Substitutions in a minibinder against a bacterial FMN-binding split barrel protein

The starting design is a 64-residue, three-helix minibinder that lays its last helix across strands of the target, a bacterial general stress protein with an FMN-binding split barrel domain. All structures and binding changes described here are computed, and none has been confirmed by measurement.

Target sequence: MDREVVLKKIKEIMKESRIGVLSTSQDNVPDSRYMIFYDQEFDLYTKTSRDSLKIEEIEKNPIAHILLGYDDTKNHSFLEIYANLEVTEDPDVIDWIWEEQDKSFFQSKSDPKLCVIRAIPTSIKLMNSDSEDGPQLVEFD

Starting design: HIPTRYEIVMIMVKIYKTDEEVISAVAKMDKEVLESGLSEKEKKERLRENRKLMIEVLAYSNLR

This is the structural model for those sequences.
């Protein structure tokens, strides 16, 4: 499958799927949880509370995996995303990701508990696609 | 007032403090569907929506 076609399918899944599984590891111990993701280009962003996630440990080991997609009634394709995590303080990102309902958890966009995490892909596998060649791998430089 | 989907999710995030509590609450909802007088088609659809609700509550719990 052409790289451009694979990238288009990846973008479609990112637009269709908001909830995925973020996997991190600390001291060789993996941990996974469901997160809500927001896409910009091929980057994925999520917001969380510093009370729920040990941000310092993520900054020490930023290597992560995101499982995203699959819908049993619509699109059976899904993504295996290998990424590096970083905490972002970019005010344009914060303004974009902030939703009115977030006031249920945070006083404002400036609440010190609010943490916005950017996942920067190093590679993505498109799984369960129409390709007879099996998984389609895309590398990001 | 009929609560929105989002309002239901936020109520559950506030009431249930652990993933186990969320899973147990949704299991009770599943039991109510299975014991109802709904058609088999309606039961399958309600159970599917309960799965989506459970996952959504688990995801939003990370904002707490």
């Amino acid at each position: 499958m052409d790289r451009e076609v694979v990238l288009k399918k990846i973008k479609e899944i990112m637009k269709e799927s908001r909830i995925g599984v973020l996997s991190t590891s600390q001291d060789n111990v993996p941990d996974s949880r469901y997160m809500i993701f927001y896409d910009q280009e091929f980057d994925l962003y999520t917001k969380t509370s510093r009370d729920s996630l040990k941000i310092e440990e993520i900054e020490k080991n930023p290597i992560a995996h995101i499982l995203l997609g699959y819908d049993d009634t619509k699109n059976h394709s899904f993504l295996e995303i290998y990424a590096n995590l970083e905490v972002t303080e970019d005010p344009d990102v914060i303004d974009w990701i902030w939703e009115e309902q977030d006031k249920s958890f945070f006083q404002s966009k400036s609440d010190p508990k609010l943490c916005v995490i950017r996942a920067i892909p190093t590679s993505i596998k498109l799984m369960n696609s129409d390709s007879e060649d099996g998984p389609q791998l895309v590398e990001f430089d | 007032h009929i609560p929105t989907r989002y309002e239901i999710v936020m109520i559950m995030v506030k009431i249930y403090k652990t993933d186990e509590e969320v899973i147990s609450a949704v299991a009770k909802m599943d039991k109510e569907v299975l014991e109802s007088g709904l058609s088999e088609k309606e039961k399958k659809e309600r159970l599917r929506e309960n799965r989506k609700l459970m996952i959504e509550v688990l995801a939003y719990s990370n904002l707490r």

Along binder helix 3, I55, E56, L58, A59 and Y60 cover a largely hydrophobic patch formed by target I19, Y34, M35 and I36. Binder L63 rests against target K47, F105 and F106, while the backbone on either side of it hydrogen bonds to target T48, S49 and S52. From helix 1, Y6 meets target Q101, and M10 and V13 meet target F105.

The first design carries R48Q, which is predicted to be tolerated. The arginine formed salt bridges with target D71 and D72 and a hydrogen bond to T73, whereas glutamine only grazes that loop. These charge pairs apparently contribute little. The start remains the working design.

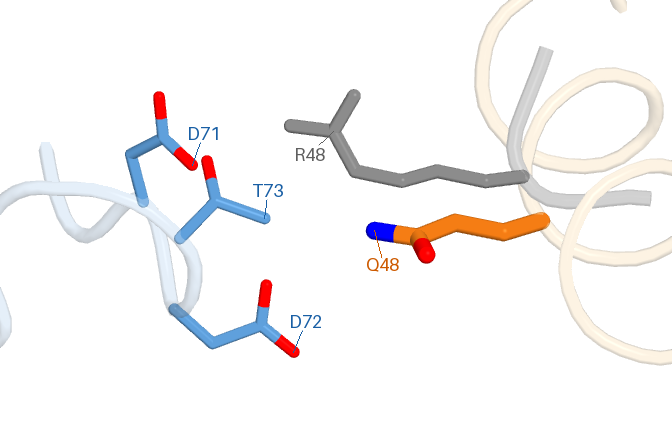
R48Q beside target D71, D72 and T73, with the old side chain gray, the new one orange and target residues blue. The close-ups each come from a single predicted structure, whose polar contacts are dashed; some don't hold up in repeat predictions, and the text doesn't count them.

With N62M the modelled interface improves, and this becomes the working design. Methionine gives up a hydrogen bond to the backbone of target Y34, keeps contact with M35 and spreads onto R33, S52 and L53. The broader packing probably outweighs the lost bond.

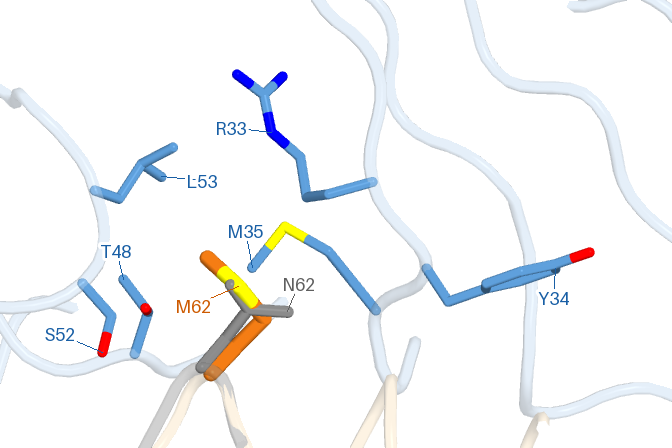
N62M among target R33, Y34, M35, S52 and L53.

L58I/A59M/M62I/L63S is a far poorer predicted binder and is dropped. It cannot be placed reliably on the target, so its contacts are unknown. Four packing residues change together, and none can be blamed individually.

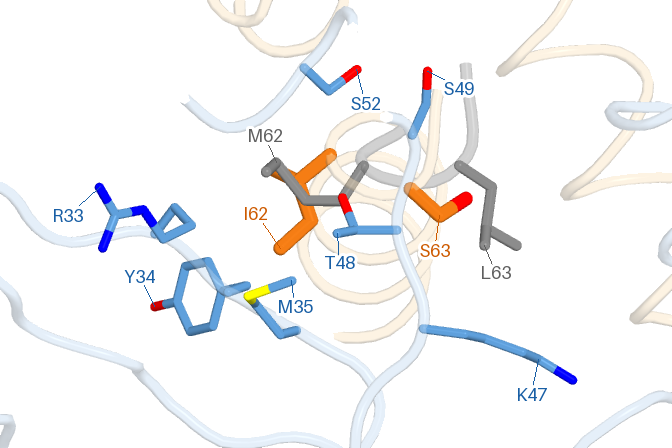
M62I and L63S, laid onto the earlier design's pose, near target R33, M35, K47 and S52.

R48Q/L63A underperforms severely in silico. Binder Q48 has no stable partner, and A63 retains target F105 but loses K47 and F106, although binder R64 now reaches F105. Since R48Q alone was tolerated earlier, shortening residue 63 is the likely cause.

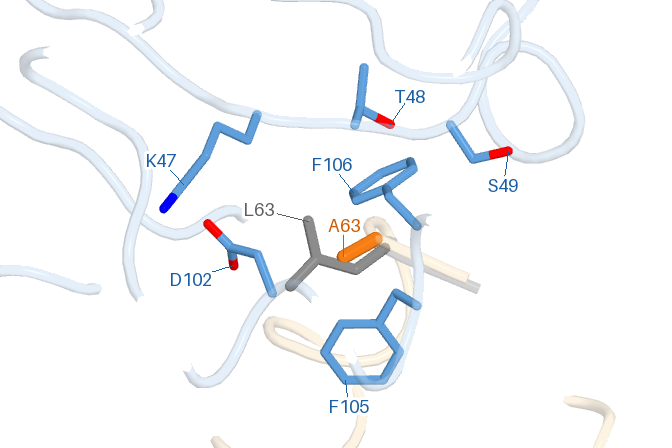
L63A with target K47, F105 and F106.

Y6F/Y60F/M62A/L63P performs about as well in silico as the working design, which stays. The phenylalanines keep the tyrosines' contacts with target Q101 and I36. A62 retains packing only against target M35, and several contacts shift elsewhere, but P63 still touches both target F105 and F106. That may help, though the contacts do not explain why losing the methionine costs so little here.

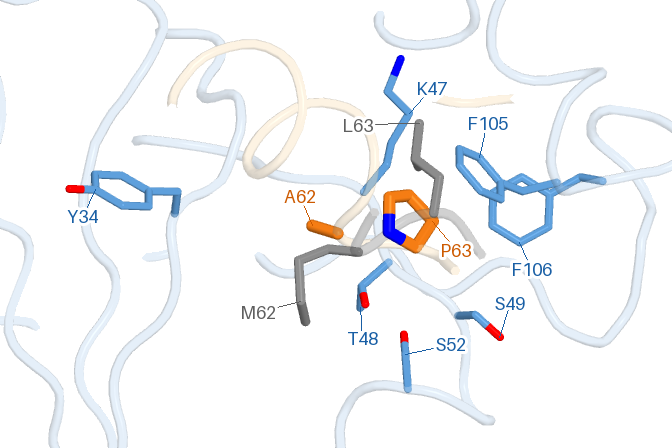
M62A and L63P near target T48, S52, F105 and F106.

Y6H/L63Y is predicted to be advantageous, and both substitutions are carried forward. H6 adds a hydrogen bond to its contact with target Q101. Y63 keeps the leucine's partners and extends to target I36, and an aromatic ring plausibly suits a site lined by phenylalanines. Either substitution, or both, could supply the gain.

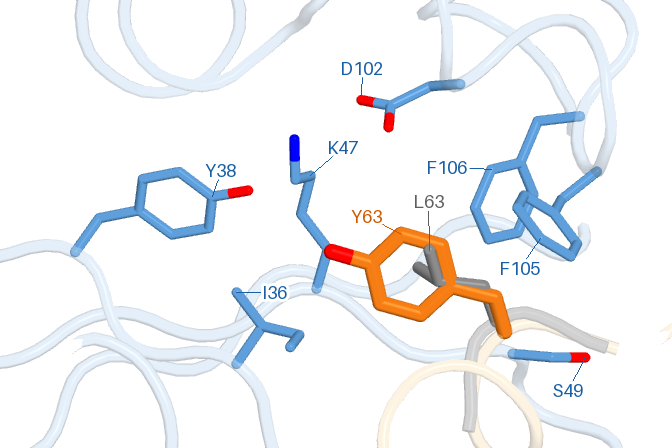
L63Y among target I36, K47, F105 and F106.

S24E leaves predicted binding essentially unchanged and is not kept. Neither serine nor glutamate at this helix 2 position makes lasting contact with the target.

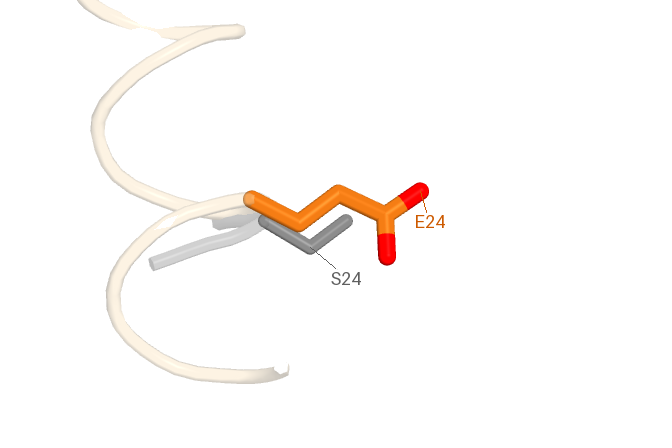
S24E, with no target residue close enough to draw.

With E56F/Y63I the modelled interface deteriorates sharply. F56 lies against target I19, as the glutamate did. I63 keeps target K47 and F106 and takes over binder M62's backbone bond to target S49, but loses I36 and F105. Binder H6 also loses packing against target Q101. Reduced coverage at 63 is a plausible cause, although E56F may share the responsibility.

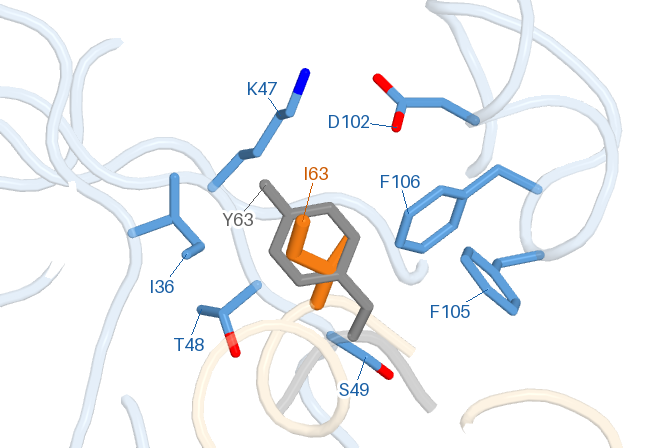
Y63I with target I36, K47, S49, F105 and F106.

H6E/L34E/M62N/Y63Q is predicted to be strongly damaging. E6 lets go of target Q101, and N62 regains its bond to the backbone of target Y34 while losing S52 and L53. Q63 holds target I36 and K47 but neither phenylalanine. Binder position 34 stays out of the interface. The losses come together, so their separate costs are unknown.

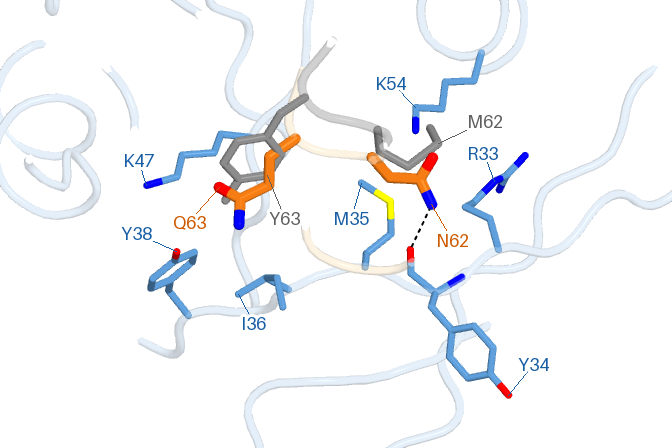
M62N and Y63Q beside target R33, Y34, M35, I36 and K47.

I55V/R64A comes out level in silico, leaving the working design as it is. The smaller V55 still spans target I19 and Y34. Binder residue 64 bonds to target S52 through its backbone, which alanine also does, adding S49. Binder H6 rearranges to reach target S104, F105 and the backbone of Q101. The main packing survives, which probably explains the tie.

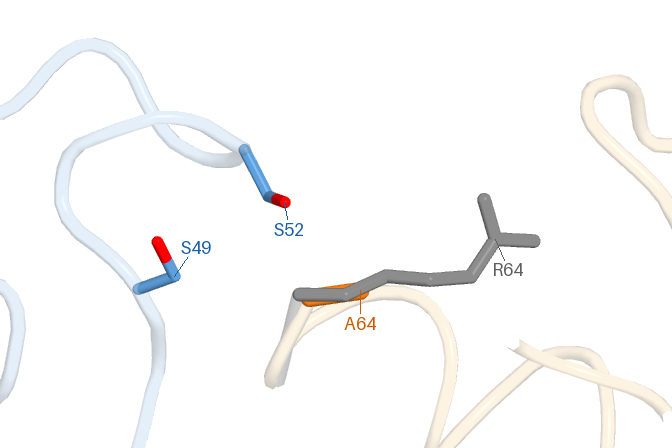
R64A next to target S49 and S52.

V13F gives a poorer predicted binder. Both side chains touch target F105, but with phenylalanine binder H6 loses its hydrogen bond to target Q101. The larger ring may nudge helix 1 out of position without finding a new partner.

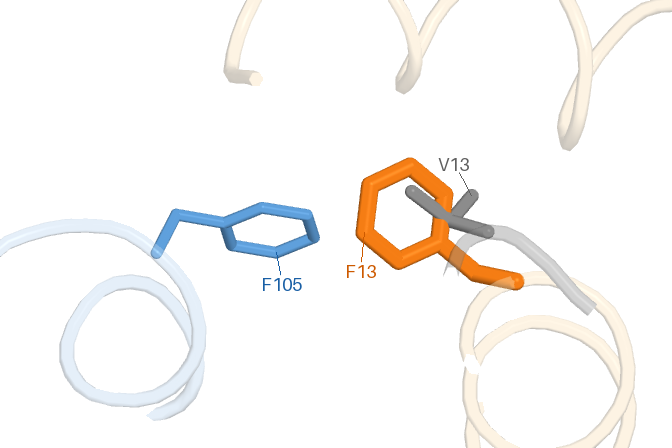
V13F against target F105.

Y63R makes the modelled interface deteriorate greatly. Arginine holds none of the tyrosine's contacts and the pose shifts, with binder M62 leaving target R33 and M35 for the vacated K47, F105 and F106. This single substitution isolates the importance of position 63. A positive charge is presumably unwelcome between a lysine and two nonpolar rings.

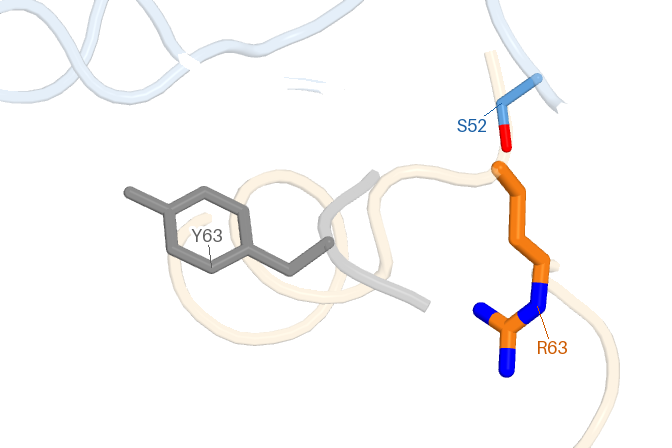
Y63R near target S52, with the old binder laid onto the new pose.

I55L/L58I underperforms the working design in silico. L55 keeps target Y34 but loses I19, and I58 only skims Y34. New contacts elsewhere, including a salt bridge from binder E56 to target R18, do not make up the difference. Both swaps preserve size and hydrophobicity, suggesting that side-chain branching matters on this patch.

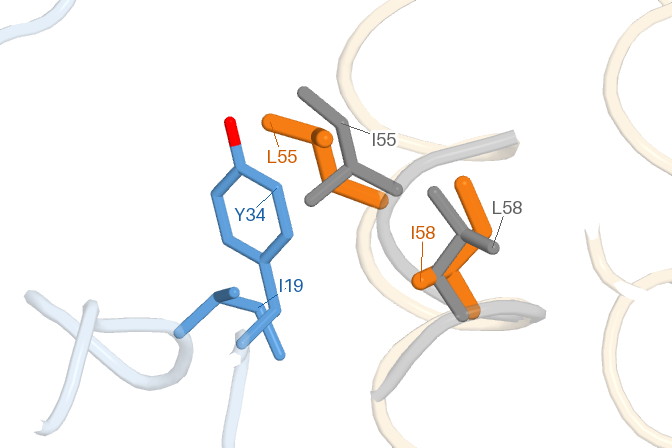
I55L and L58I over target I19 and Y34.

A27E/R48Q/S61M/R64K outperforms the working design in silico and replaces it. K64 moves its backbone hydrogen bond from target S52 to S49 and leans on F105. Q48 gives up the salt bridge to target D72, M61 brushes target S52 as lightly as the serine did, and binder position 27 remains without a partner. The new contacts at 64 could account for the gain, but no design tests R64K alone.

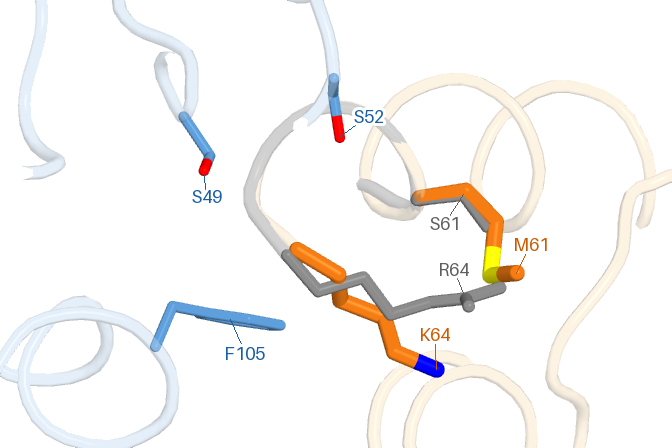
R64K and S61M near target S49, S52 and F105.

A59V is predicted to be highly damaging. Valine touches the same target residues as alanine, Y34, M35 and I36, but its surroundings change. Binder L58 loses target Y34, and binder H6 and M62 lose their bonds to target Q101 and S49, despite some gains elsewhere. The extra bulk probably keeps helix 3 from seating closely on the strand.

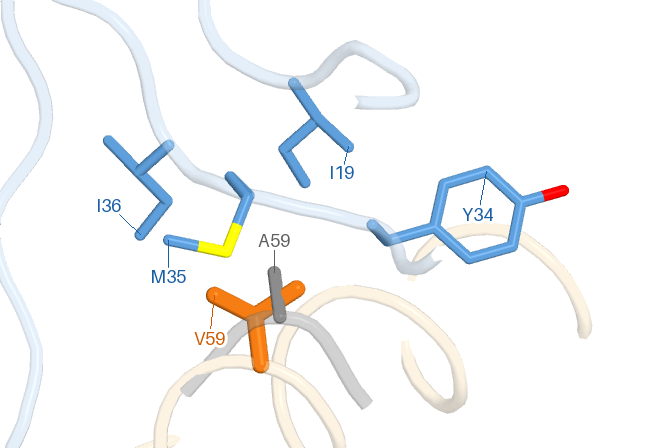
A59V facing target I19, Y34, M35 and I36.

R5E/R51K is neutral for predicted binding and is not adopted. Neither position, on binder helices 1 and 3 respectively, engages the target consistently before or after the change.

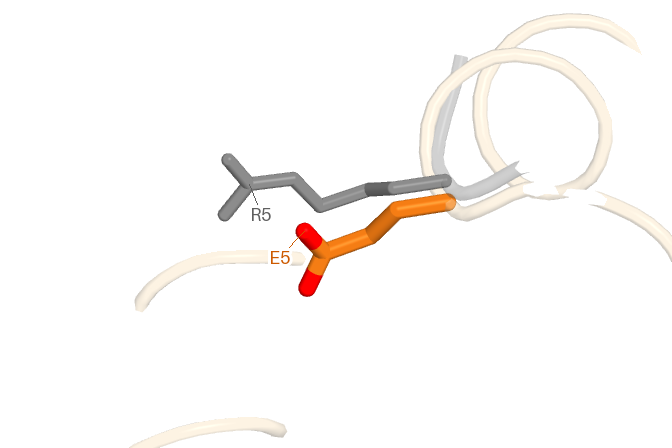
R5E, with no target residue near enough to be shown.

The best design combines Y6H/A27E/R48Q/S61M/N62M/L63Y/R64K. It is a far better predicted binder than the start, and its interface is modelled with confidence.

Final design: HIPTRHEIVMIMVKIYKTDEEVISAVEKMDKEVLESGLSEKEKKERLQENRKLMIEVLAYMMYK

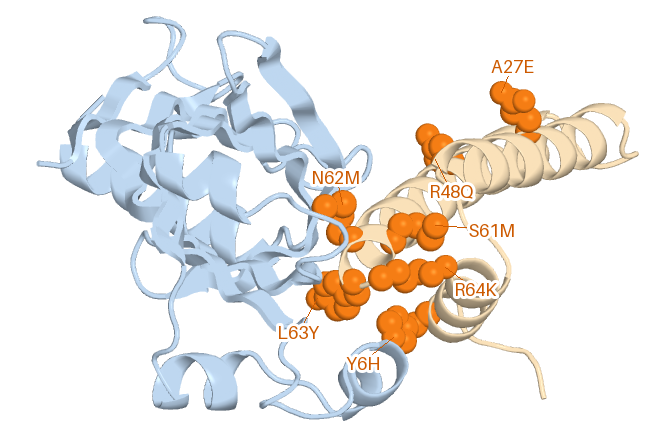
The whole final complex, with the target pale blue, the binder pale orange and side chains that differ from the start as orange spheres.

The predictions favor a binder anchored by the end of helix 3. Position 63 needs an uncharged side chain that reaches both target F105 and F106, as tyrosine, leucine and proline do. Arginine there is strongly disfavored, as are the combinations containing serine, alanine, isoleucine or glutamine. At binder 62, methionine is preferred to asparagine and covers target R33, M35, S52 and L53, while the neighboring backbone bonds to target T48 and S49. Lysine at 64 fits this arrangement and also touches target F105.

Over the target's I19 and Y34 to I36 patch, the models favor a small alanine at binder 59, isoleucine or valine at 55, leucine at 58 and an aromatic ring at 60. Helix 1 lends support, with H6 at target Q101 and with M10 and V13 at target F105. Added bulk at binder 13 or 59 and the paired isomer swap at 55 and 58 are best avoided, while the salt bridges from binder 48 appear dispensable.